Designing a minibinder against NusB

The target is the transcription antitermination protein NusB from Gammaproteobacteria.

Target sequence: MARRRAVQALYQGEIMDQSVNEIKLNFLEDSKQAEVDHAYFYHLLEEVSNHRDSIDARLAGCLDRDLATVDPVERAVLRLGAYELEYQTDTPTRVVLDESIEMSRLFGAEEAYRFVNGVLDRLATVLGRKTGSDV

Starting binder sequence: SREEEKKEFILFRLKILKEFLKKSPKKDKKAEEIVEENIGFIFDYIDDGDFSEEDREELIEELEEVLELLDKFLQ

Predicted starting complex, target first:
Amino acid sequence: MARRRAVQALYQGEIMDQSVNEIKLNFLEDSKQAEVDHAYFYHLLEEVSNHRDSIDARLAGCLDRDLATVDPVERAVLRLGAYELEYQTDTPTRVVLDESIEMSRLFGAEEAYRFVNGVLDRLATVLGRKTGSDV
Amino acid sequence: SREEEKKEFILFRLKILKEFLKKSPKKDKKAEEIVEENIGFIFDYIDDGDFSEEDREELIEELEEVLELLDKFLQ
């Protein structure tokens, strides 16, 4: 739940050109904010925004095209997944990839999940987060 | 359900575009480009999505509202 709301917040912030504080104020008024997810949602929103340039540089190294040409929703999914792969090492890589694929299947075009999975899987390899199994 | 979540998110994207147009200076070319690009992605998602006829009609009506706002924005 926190991840999906973070994607929404990141999308909104990019379209509306809002600061992190402006985004937070809008989402405090949203009746869908569940109490248990508040801390992780705010954590994701703040941390992805604070690391934006580093995250985008990481993603650019794993992309075959300009990140700016990607659907803004898919860009938000990629940024969130990239943050979790690099900075949330307690979250298993498989969980990050599976959640990112699911968000892409919910929010993006029919084939977008393959793109998201490919980019984040490559990033996981670059970051040394692959377990070394056959895949 | 997954279909309900998809519909809800498309409505959210359309709501954000409406709010963006209302806050943007009239005839702003950058705002026009942002909205047009996003409408393109949203339309493709509605077109490719596995929605009921009723849900598809509702989503298209909401998208048409955004297009009407864009037309007024450019006048």
């Amino acid at each position: 739940m926190a991840r999906r709301r973070a994607v929404q917040a990141l999308y909104q912030g990019e379209i509306m050109d809002q600061s992190v504080n402006e985004i937070k104020l809008n989402f405090l008024e949203d009746s869908k904010q569940a109490e248990v997810d508040h801390a992780y949602f705010y954590h994701l929103l703040e941390e992805v925004s604070n690391h934006r340039d580093s995250i985008d540089a990481r993603l650019a190294g794993c992309l075959d095209r300009d990140l700016a040409t990607v659907d803004p929703v898919e860009r938000a999914v990629l940024r969130l997944g990239a943050y979790e792969l690099e900075y949330q090492t307690d979250t298993p890589t498989r969980v990050v990839l599976d959640e990112s694929i699911e968000m892409s299947r919910l929010f993006g075009a029919e084939e977008a999940y393959r793109f998201v999975n490919g980019v984040l899987d490559r990033l996981a390899t670059v970051l040394g987060r692959k377990t070394g199994s056959d895949v | 359900s997954r279909e309900e979540e998809k519909k809800e998110f498309i409505l959210f994207r359309l709501k954000i575009l409406k709010e963006f147009l209302k806050k943007s200076p009239k005839k702003d070319k950058k705002a026009e480009e942002i909205v047009e690009e996003n409408i393109g992605f949203i339309f493709d998602y509605i077109d490719d999505g596995d929605f009921s006829e009723e849900d598809r009609e509702e989503l298209i009506e909401e998208l048409e509202e955004v297009l009407e706002l864009l037309d007024k924005f450019l006048q």

All structures and effects on binding here are computed predictions, plausible but never measured.

1. True or false: p.Lys6Tyr + p.Leu17Val would cost the starting binder some of its binding. Result: True, binding is predicted to weaken, so the starting design remains the incumbent, the best so far. On the binder's first helix, Lys6 rests against target Leu106; tyrosine adds contact with target Phe107 and a hydrogen bond to the Gly108 backbone. Binder Leu17 grazes target Tyr11 and Ile15, valine only Tyr11. Binder Tyr45 trades its hydrogen bond to the target's Leu106 backbone for one to Asp71. These contacts do not readily explain the loss.

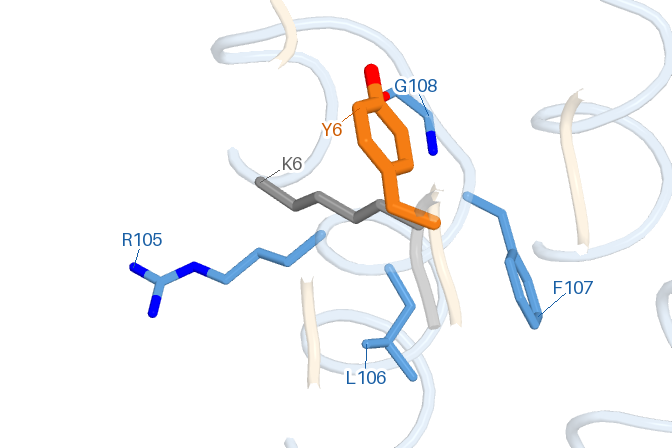
The p.Lys6Tyr swap beside target Leu106, Phe107 and Gly108, with the old side chain gray, the new one orange and target residues blue. Dashes in these pictures mark polar contacts in a single prediction; the discussion ignores those that don't recur across predictions.

2. Should p.Glu5Phe + p.Tyr45Gln go into the affinity-maturation round? Result: Yes, predicted binding improves, and this mutant becomes the incumbent. On the first helix, Phe5 gives up glutamate's salt bridge to target Arg4 but covers both Leu106 and Phe107. On the second, Tyr45 lay against target Phe107 and Gly108 and hydrogen-bonded to the Arg105 and Leu106 backbone; glutamine bonds to the Phe107 backbone instead. Its flexible amide may suit this helix end, though either swap could supply the gain.

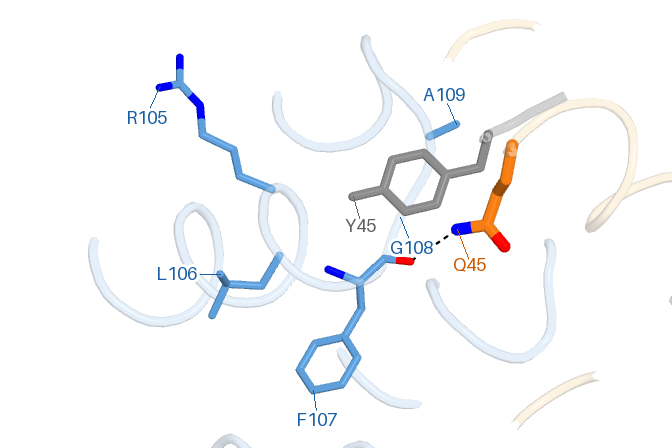
The p.Tyr45Gln swap with target Arg105, Leu106, Phe107 and Gly108.

3. If we swap in p.Phe9Tyr + p.Phe20Val, does the binder hold the target any differently? Result: Yes, its predicted hold is far weaker, and the incumbent stays. Both sites are on the first helix. Tyr9 keeps phenylalanine's contacts with target Gln8, Val73 and Phe107, but may bury a hydroxyl in mostly nonpolar surroundings. Val20 touches target Ile15 where Phe20 touched Met16, and may be too short to cover this patch.

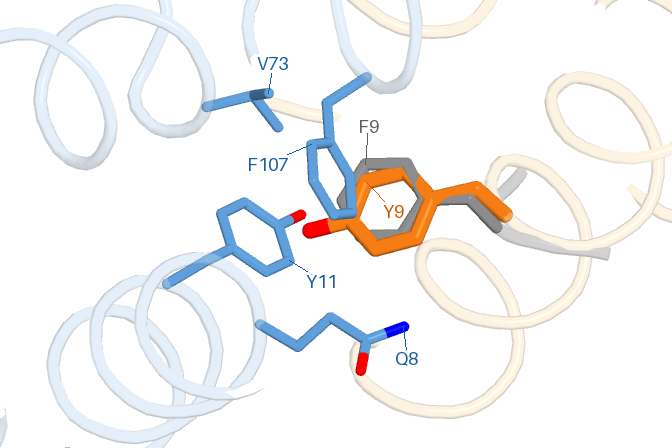
The p.Phe9Tyr swap with target Gln8, Val73 and Phe107.

4. Judge p.Arg2Trp + p.Ile16Tyr: does binding drop? Result: Yes, it drops steeply in the prediction, and the mutant is set aside. On the first helix, Arg2 lies against the like-charged target Arg105, while Ile16 nestles among target Gln12, Ile15 and Met16. The mutant cannot be placed reliably, so its contacts are unknown. One possibility is that tyrosine overfills the space at position 16.

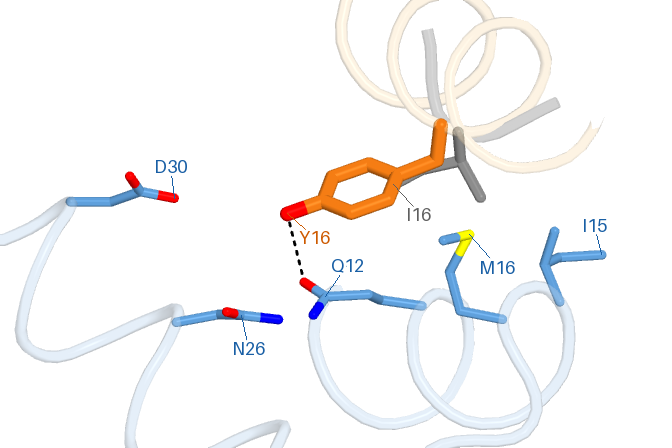
The p.Ile16Tyr swap with target Gln12, Ile15 and Met16.

5. Would p.Phe5Tyr + p.Phe41Ile count as an affinity-maturing change? Result: No, predicted affinity erodes badly, and the incumbent stands. Tyr5 gains a hydrogen bond to target Arg4 and keeps Leu106, but leaves Phe107. On the binder's second helix, Phe41 covers target Asp71 and Pro72, whereas isoleucine reaches only Asp71. Aromatic rings stack well on proline, so losing that pairing may contribute.

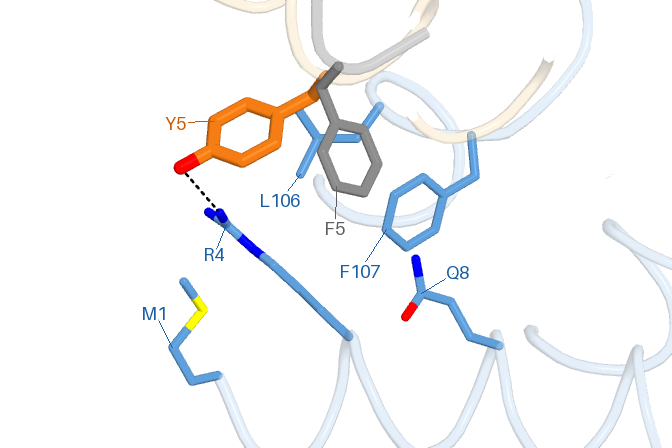
The p.Phe5Tyr swap with target Arg4, Leu106 and Phe107.

6. True or false: p.Phe20Met + p.Phe41Glu would cost the binder some of its grip. Result: True, the predicted loss is large, and neither swap is kept. Met20 only brushes target Ile15 and Met16, where Phe20 sat against Met16. Glu41 replaces the ring over target Asp71 and Pro72 with a negative charge near Asp71, probably a repulsive one. Binder Arg13 also loses its salt bridge to that aspartate and its contact with target Val73.

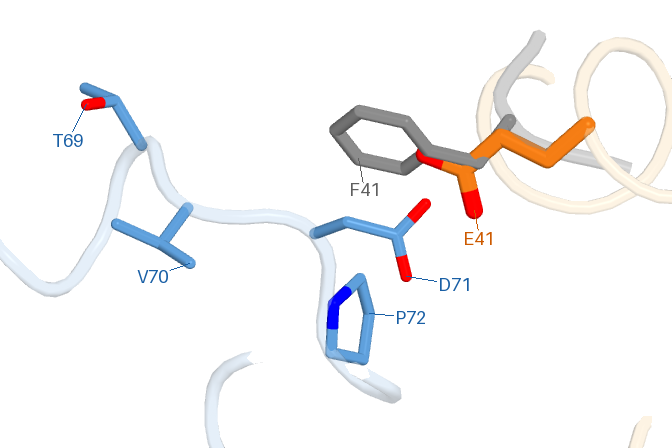
The p.Phe41Glu swap with target Asp71 and Pro72.

7. Should p.Arg13Val + p.Phe41Ile go forward for maturation? Result: No, computed binding falls sharply, and the incumbent stays. From the first helix, Arg13 hydrogen-bonds to target Tyr11, lies along Tyr11 and Val73, and forms a salt bridge with Asp71. Short, uncharged valine retains only the nonpolar contact with Tyr11. Ile41 again misses target Pro72, so both swaps plausibly loosen the same region.

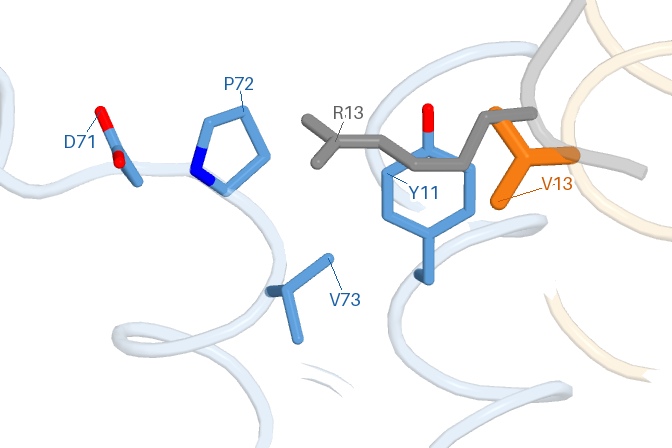
The p.Arg13Val swap with target Tyr11, Asp71 and Val73.

8. With p.Arg13Asn + p.Ile16Tyr swapped in, does the binder's hold change? Result: Yes, it is predicted to lose much of its hold, and the mutant is dropped. No dependable binding arrangement emerges. Asparagine probably cannot span target Tyr11, Val73 and Asp71 as Arg13 does, and Tyr16 may crowd target Gln12, Ile15 and Met16. Both mutants with Tyr16 fare poorly, but neither tests it alone.

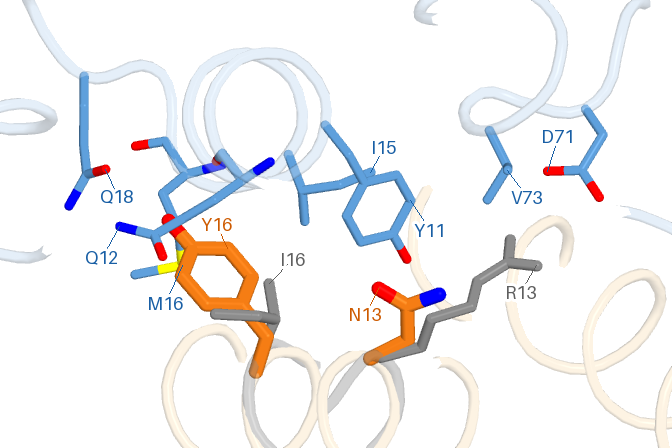
The p.Ile16Tyr + p.Arg13Asn swaps laid onto the earlier design's pose, with target Tyr11, Gln12, Ile15, Met16 and Asp71.

9. Judge p.Arg13Thr + p.Phe20Met: does binding fall? Result: Yes, predicted binding falls a long way, leaving the incumbent in place. The mutant's position on the target is uncertain. Threonine lacks the reach and charge that Arg13 brings to target Asp71, and flexible methionine may sit less firmly against target Met16 than Phe20 does.

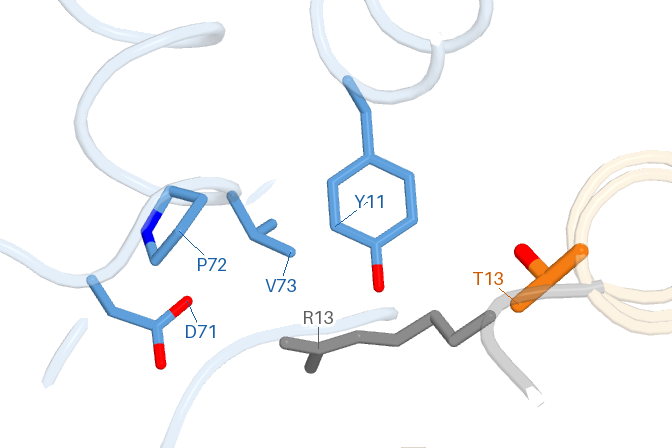
The p.Arg13Thr swap with target Tyr11, Asp71 and Val73.

10. Would p.Arg13Tyr + p.Glu19Lys mature affinity? Result: No, predicted affinity is much lower, and the swaps are discarded. The model finds no convincing way to seat this mutant. Tyrosine is large but cannot replace Arg13's salt bridge to target Asp71, suggesting that bulk is not enough. Lysine reverses the charge of first-helix Glu19, which touches target Met16; its share in the loss is unknown.

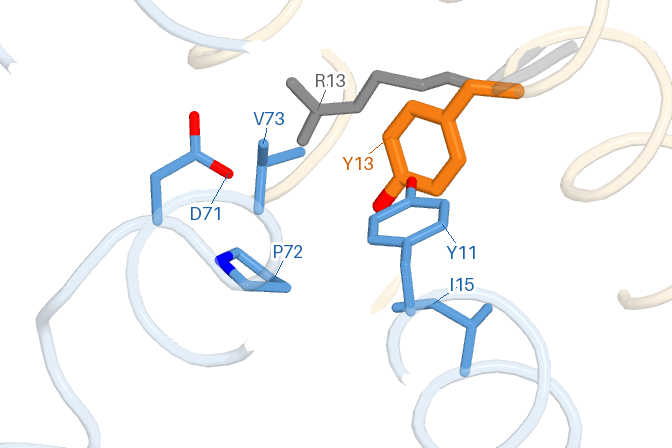
The p.Arg13Tyr swap laid onto the earlier design's pose, with target Tyr11, Asp71 and Val73.

11. True or false: p.Phe5Tyr + p.Arg13Gln would give up some binding. Result: True, the prediction is weaker, and the incumbent remains. Tyr5 touches target Arg4 and Leu106 but loses Phe107, and binder Gln45 loses its hydrogen bond to that residue's backbone. Gln13 still leans on target Tyr11, without arginine's hydrogen bond, Val73 contact or Asp71 salt bridge. The decline is milder than with the other Arg13 replacements, though the accompanying swaps differ.

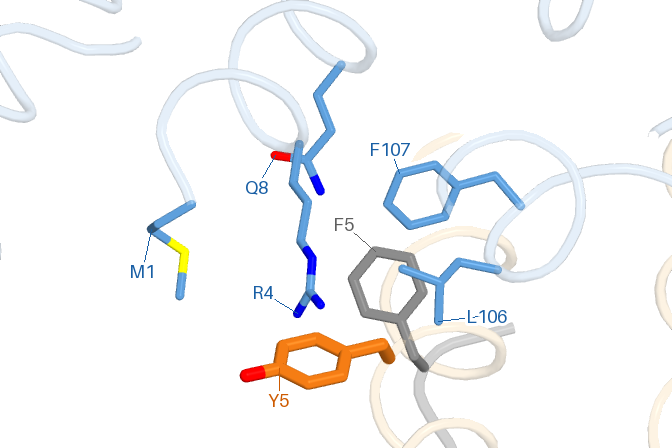
The p.Phe5Tyr swap with target Arg4, Leu106 and Phe107.

12. Should p.Phe5Glu + p.Phe9Ile enter the maturation round? Result: Yes, modelled binding rises, making this the incumbent. Restoring Glu5 recovers the salt bridge to target Arg4, keeping Leu106 but releasing Phe107. Ile9 lies against target Leu106 and Phe107, where Phe9 met Gln8, Val73 and Phe107. Binder Phe12 and Ile16 regain target Gln8 and Tyr11, respectively. Isoleucine may take over the nonpolar work of Phe5, freeing position 5 to pair charges.

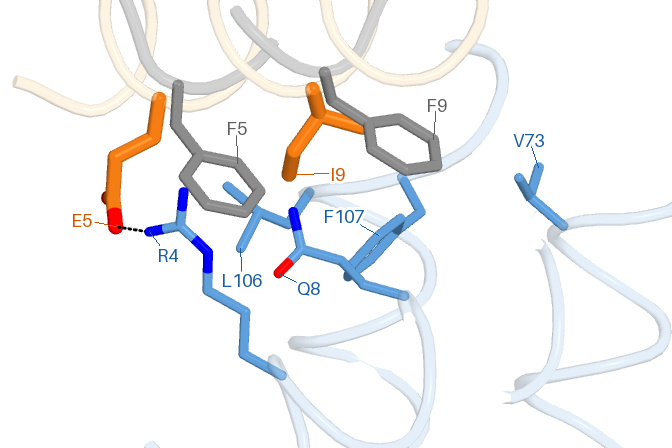
The p.Phe9Ile + p.Phe5Glu swaps with target Arg4, Gln8, Leu106 and Phe107.

13. If we swap in p.Arg2Phe + p.Phe20Tyr, does the binder hold on any differently? Result: Not really; predicted binding is about the same, so the incumbent stays. Arg2 now has a salt bridge to target Glu102 but remains near the positive Arg105. Phenylalanine exchanges both for contact with target Arg105 and Leu106, perhaps an even trade. Tyr20 covers target Ile15 and Met16 just as Phe20 does in this incumbent.

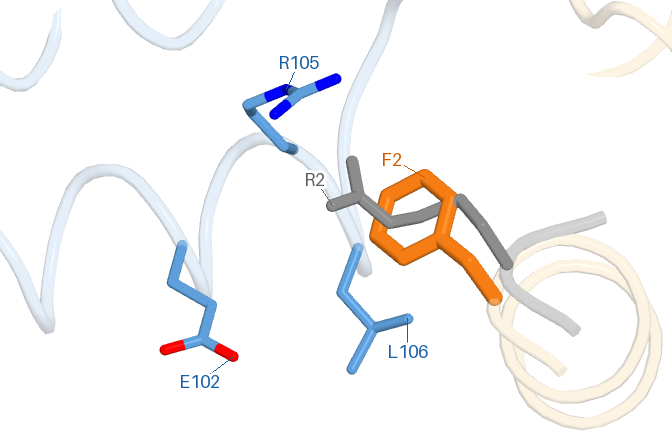
The p.Arg2Phe swap with target Glu102, Arg105 and Leu106.

14. Judge p.Ile16Val + p.Phe20Leu: does binding drop? Result: No, it climbs in the prediction, and this mutant takes over as incumbent. Val16 keeps isoleucine's contacts with target Tyr11, Gln12, Ile15 and Met16, and Leu20 keeps phenylalanine's with Ile15 and Met16. Binder Phe12 now also reaches target Phe27, and binder Ile34 reaches Ile15. The slimmer nonpolar pair may let the helices settle closer, although neither swap is tested separately.

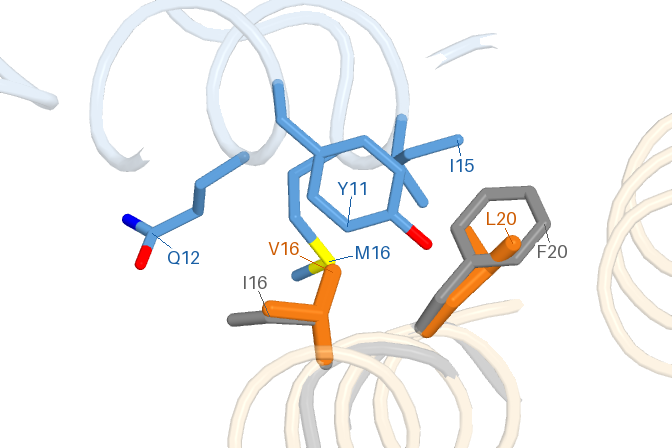
The p.Ile16Val + p.Phe20Leu swaps with target Tyr11, Gln12, Ile15 and Met16.

15. Would p.Lys6Arg + p.Phe41Gly be considered affinity-maturing? Result: No, computed affinity erodes severely, and the incumbent stands. Arg6 keeps target Leu106 but trades Lys6's salt bridge with Glu110 for a hydrogen bond to the Arg105 backbone. Gly41 has no side chain to cover target Asp71 and Pro72, and may destabilize its own helix. Binder Arg13 loses its Asp71 salt bridge, and binder Asp48 comes near the like-charged target Glu110.

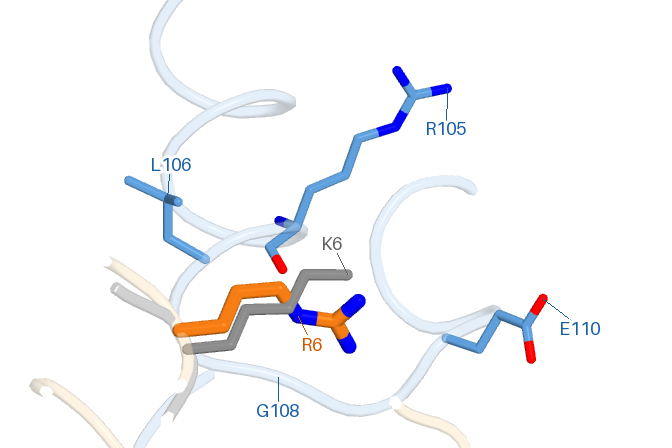
The p.Lys6Arg swap with target Arg105, Leu106 and Glu110.

16. True or false: p.Arg2Asp + p.Asp48Lys would cost the binder some binding. Result: False, predicted binding is roughly retained, and the incumbent is unchanged. Asp2 loses arginine's salt bridge and sits near the negative target Glu102, but removes the positive charge beside Arg105. On the second helix, aspartate and lysine at position 48 both merely skim target Glu110. Both sites seem peripheral enough to tolerate charge reversal.

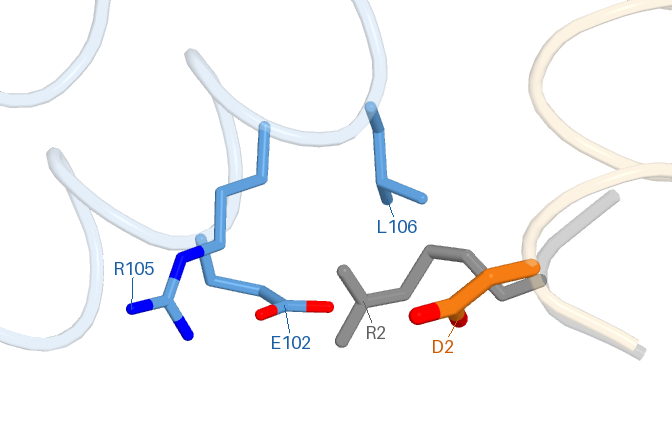
The p.Arg2Asp swap with target Glu102 and Arg105.

17. Should p.Lys6Arg + p.Glu8Asp go into the maturation round? Result: Optional; predicted binding hardly moves, and the incumbent is kept. Arg6 again stays on target Leu106 and exchanges the Glu110 salt bridge for a bond to the Arg105 backbone, close to that residue's positive charge. On the first helix, Glu8 has no lasting target contact, and aspartate just grazes target Arg4. Since Arg6 is tolerated here, Gly41 is the likelier cause of mutant 15's loss.

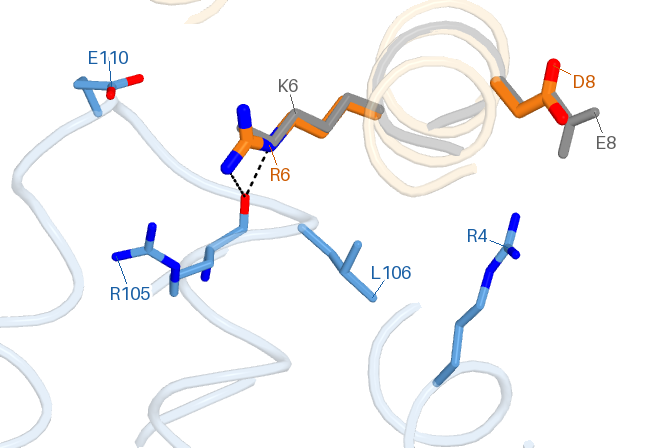
The p.Lys6Arg + p.Glu8Asp swaps with target Arg4, Arg105, Leu106 and Glu110.

18. Does swapping in p.Ile9Met + p.Asn38Trp alter the binder's hold? Result: Yes, the modelled hold is far weaker, and the incumbent stays. Met9 keeps target Phe107 but leaves Leu106 for Arg4 and Gln8. On the second helix, Asn38 hydrogen-bonds to target Tyr11; tryptophan instead lies on Asp71 and Pro72. Binder Phe41 loses target Pro72 and binder Arg13 its hydrogen bond to Tyr11, suggesting that the big ring displaces useful neighbors.

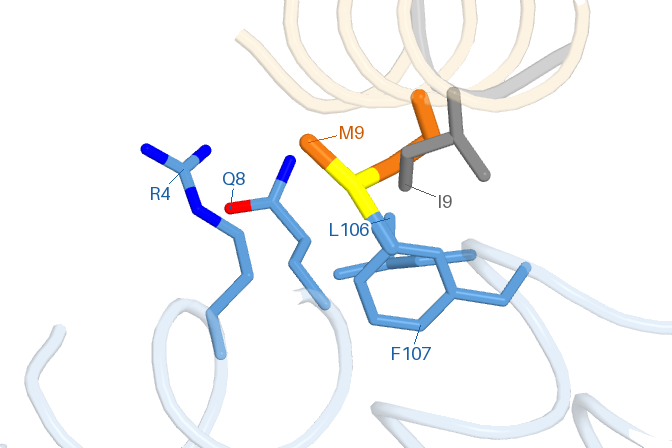
The p.Ile9Met swap with target Arg4, Gln8, Leu106 and Phe107.

19. Judge p.Ile9Val + p.Phe12Leu: does binding decline? Result: Yes, predicted binding declines, and the mutant is not kept. Val9 preserves isoleucine's contacts with target Leu106 and Phe107, though binder Glu5 slips off Leu106. On the first helix, Phe12 spans target Gln8, Tyr11 and Phe27, while leucine reaches only Gln8. Losing both aromatic partners is a plausible cause.

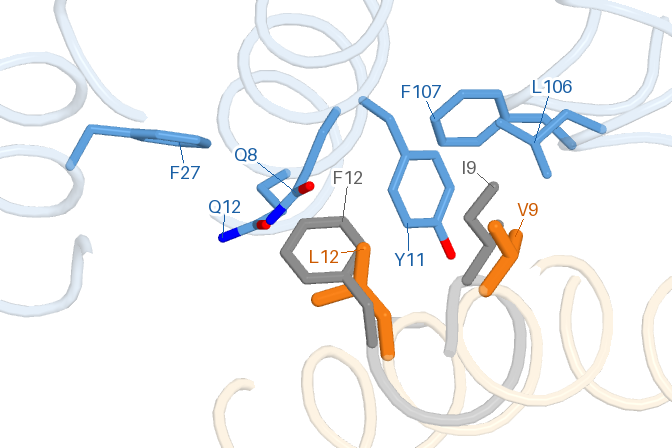
The p.Phe12Leu + p.Ile9Val swaps with target Gln8, Tyr11, Phe27, Leu106 and Phe107.

The best design overall is mutant 14, which carries p.Phe9Ile + p.Ile16Val + p.Phe20Leu + p.Tyr45Gln, with position 5 back to glutamate. It is predicted to bind far better than the start, and its interface is modelled with confidence.

Final binder sequence: SREEEKKEIILFRLKVLKELLKKSPKKDKKAEEIVEENIGFIFDQIDDGDFSEEDREELIEELEEVLELLDKFLQ

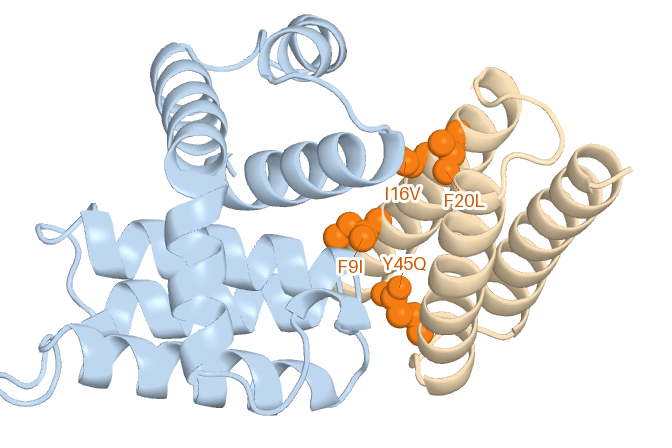
The final complex, with the target pale blue, the binder pale orange and side chains that differ from the start as orange spheres.

What does NusB want from a binder? Because the swaps come in pairs, each preference is an inference. Around target Tyr11, Asp71 and Pro72, the predictions favor binder Arg13 for its reach and charge, Asn38 as a small hydrogen-bonding partner, and Phe41 as an aromatic cover. Every mutant that replaces one of these fares worse.

Elsewhere they favor well-fitted nonpolar side chains on the binder: Ile9 against target Leu106 and Phe107, Phe12 against Tyr11 and Phe27, and Val16 with Leu20 against Ile15 and Met16. Polar support comes from binder Glu5 paired with target Arg4, lysine or arginine at position 6, and Gln45 bonded to the target's Phe107 backbone. Binder positions 2, 8 and 48 appear forgiving.

The predictions argue against tyrosine at binder positions 5, 6, 9 and 16, valine or methionine at 20, tryptophan at 38, and an acidic side chain facing target Asp71.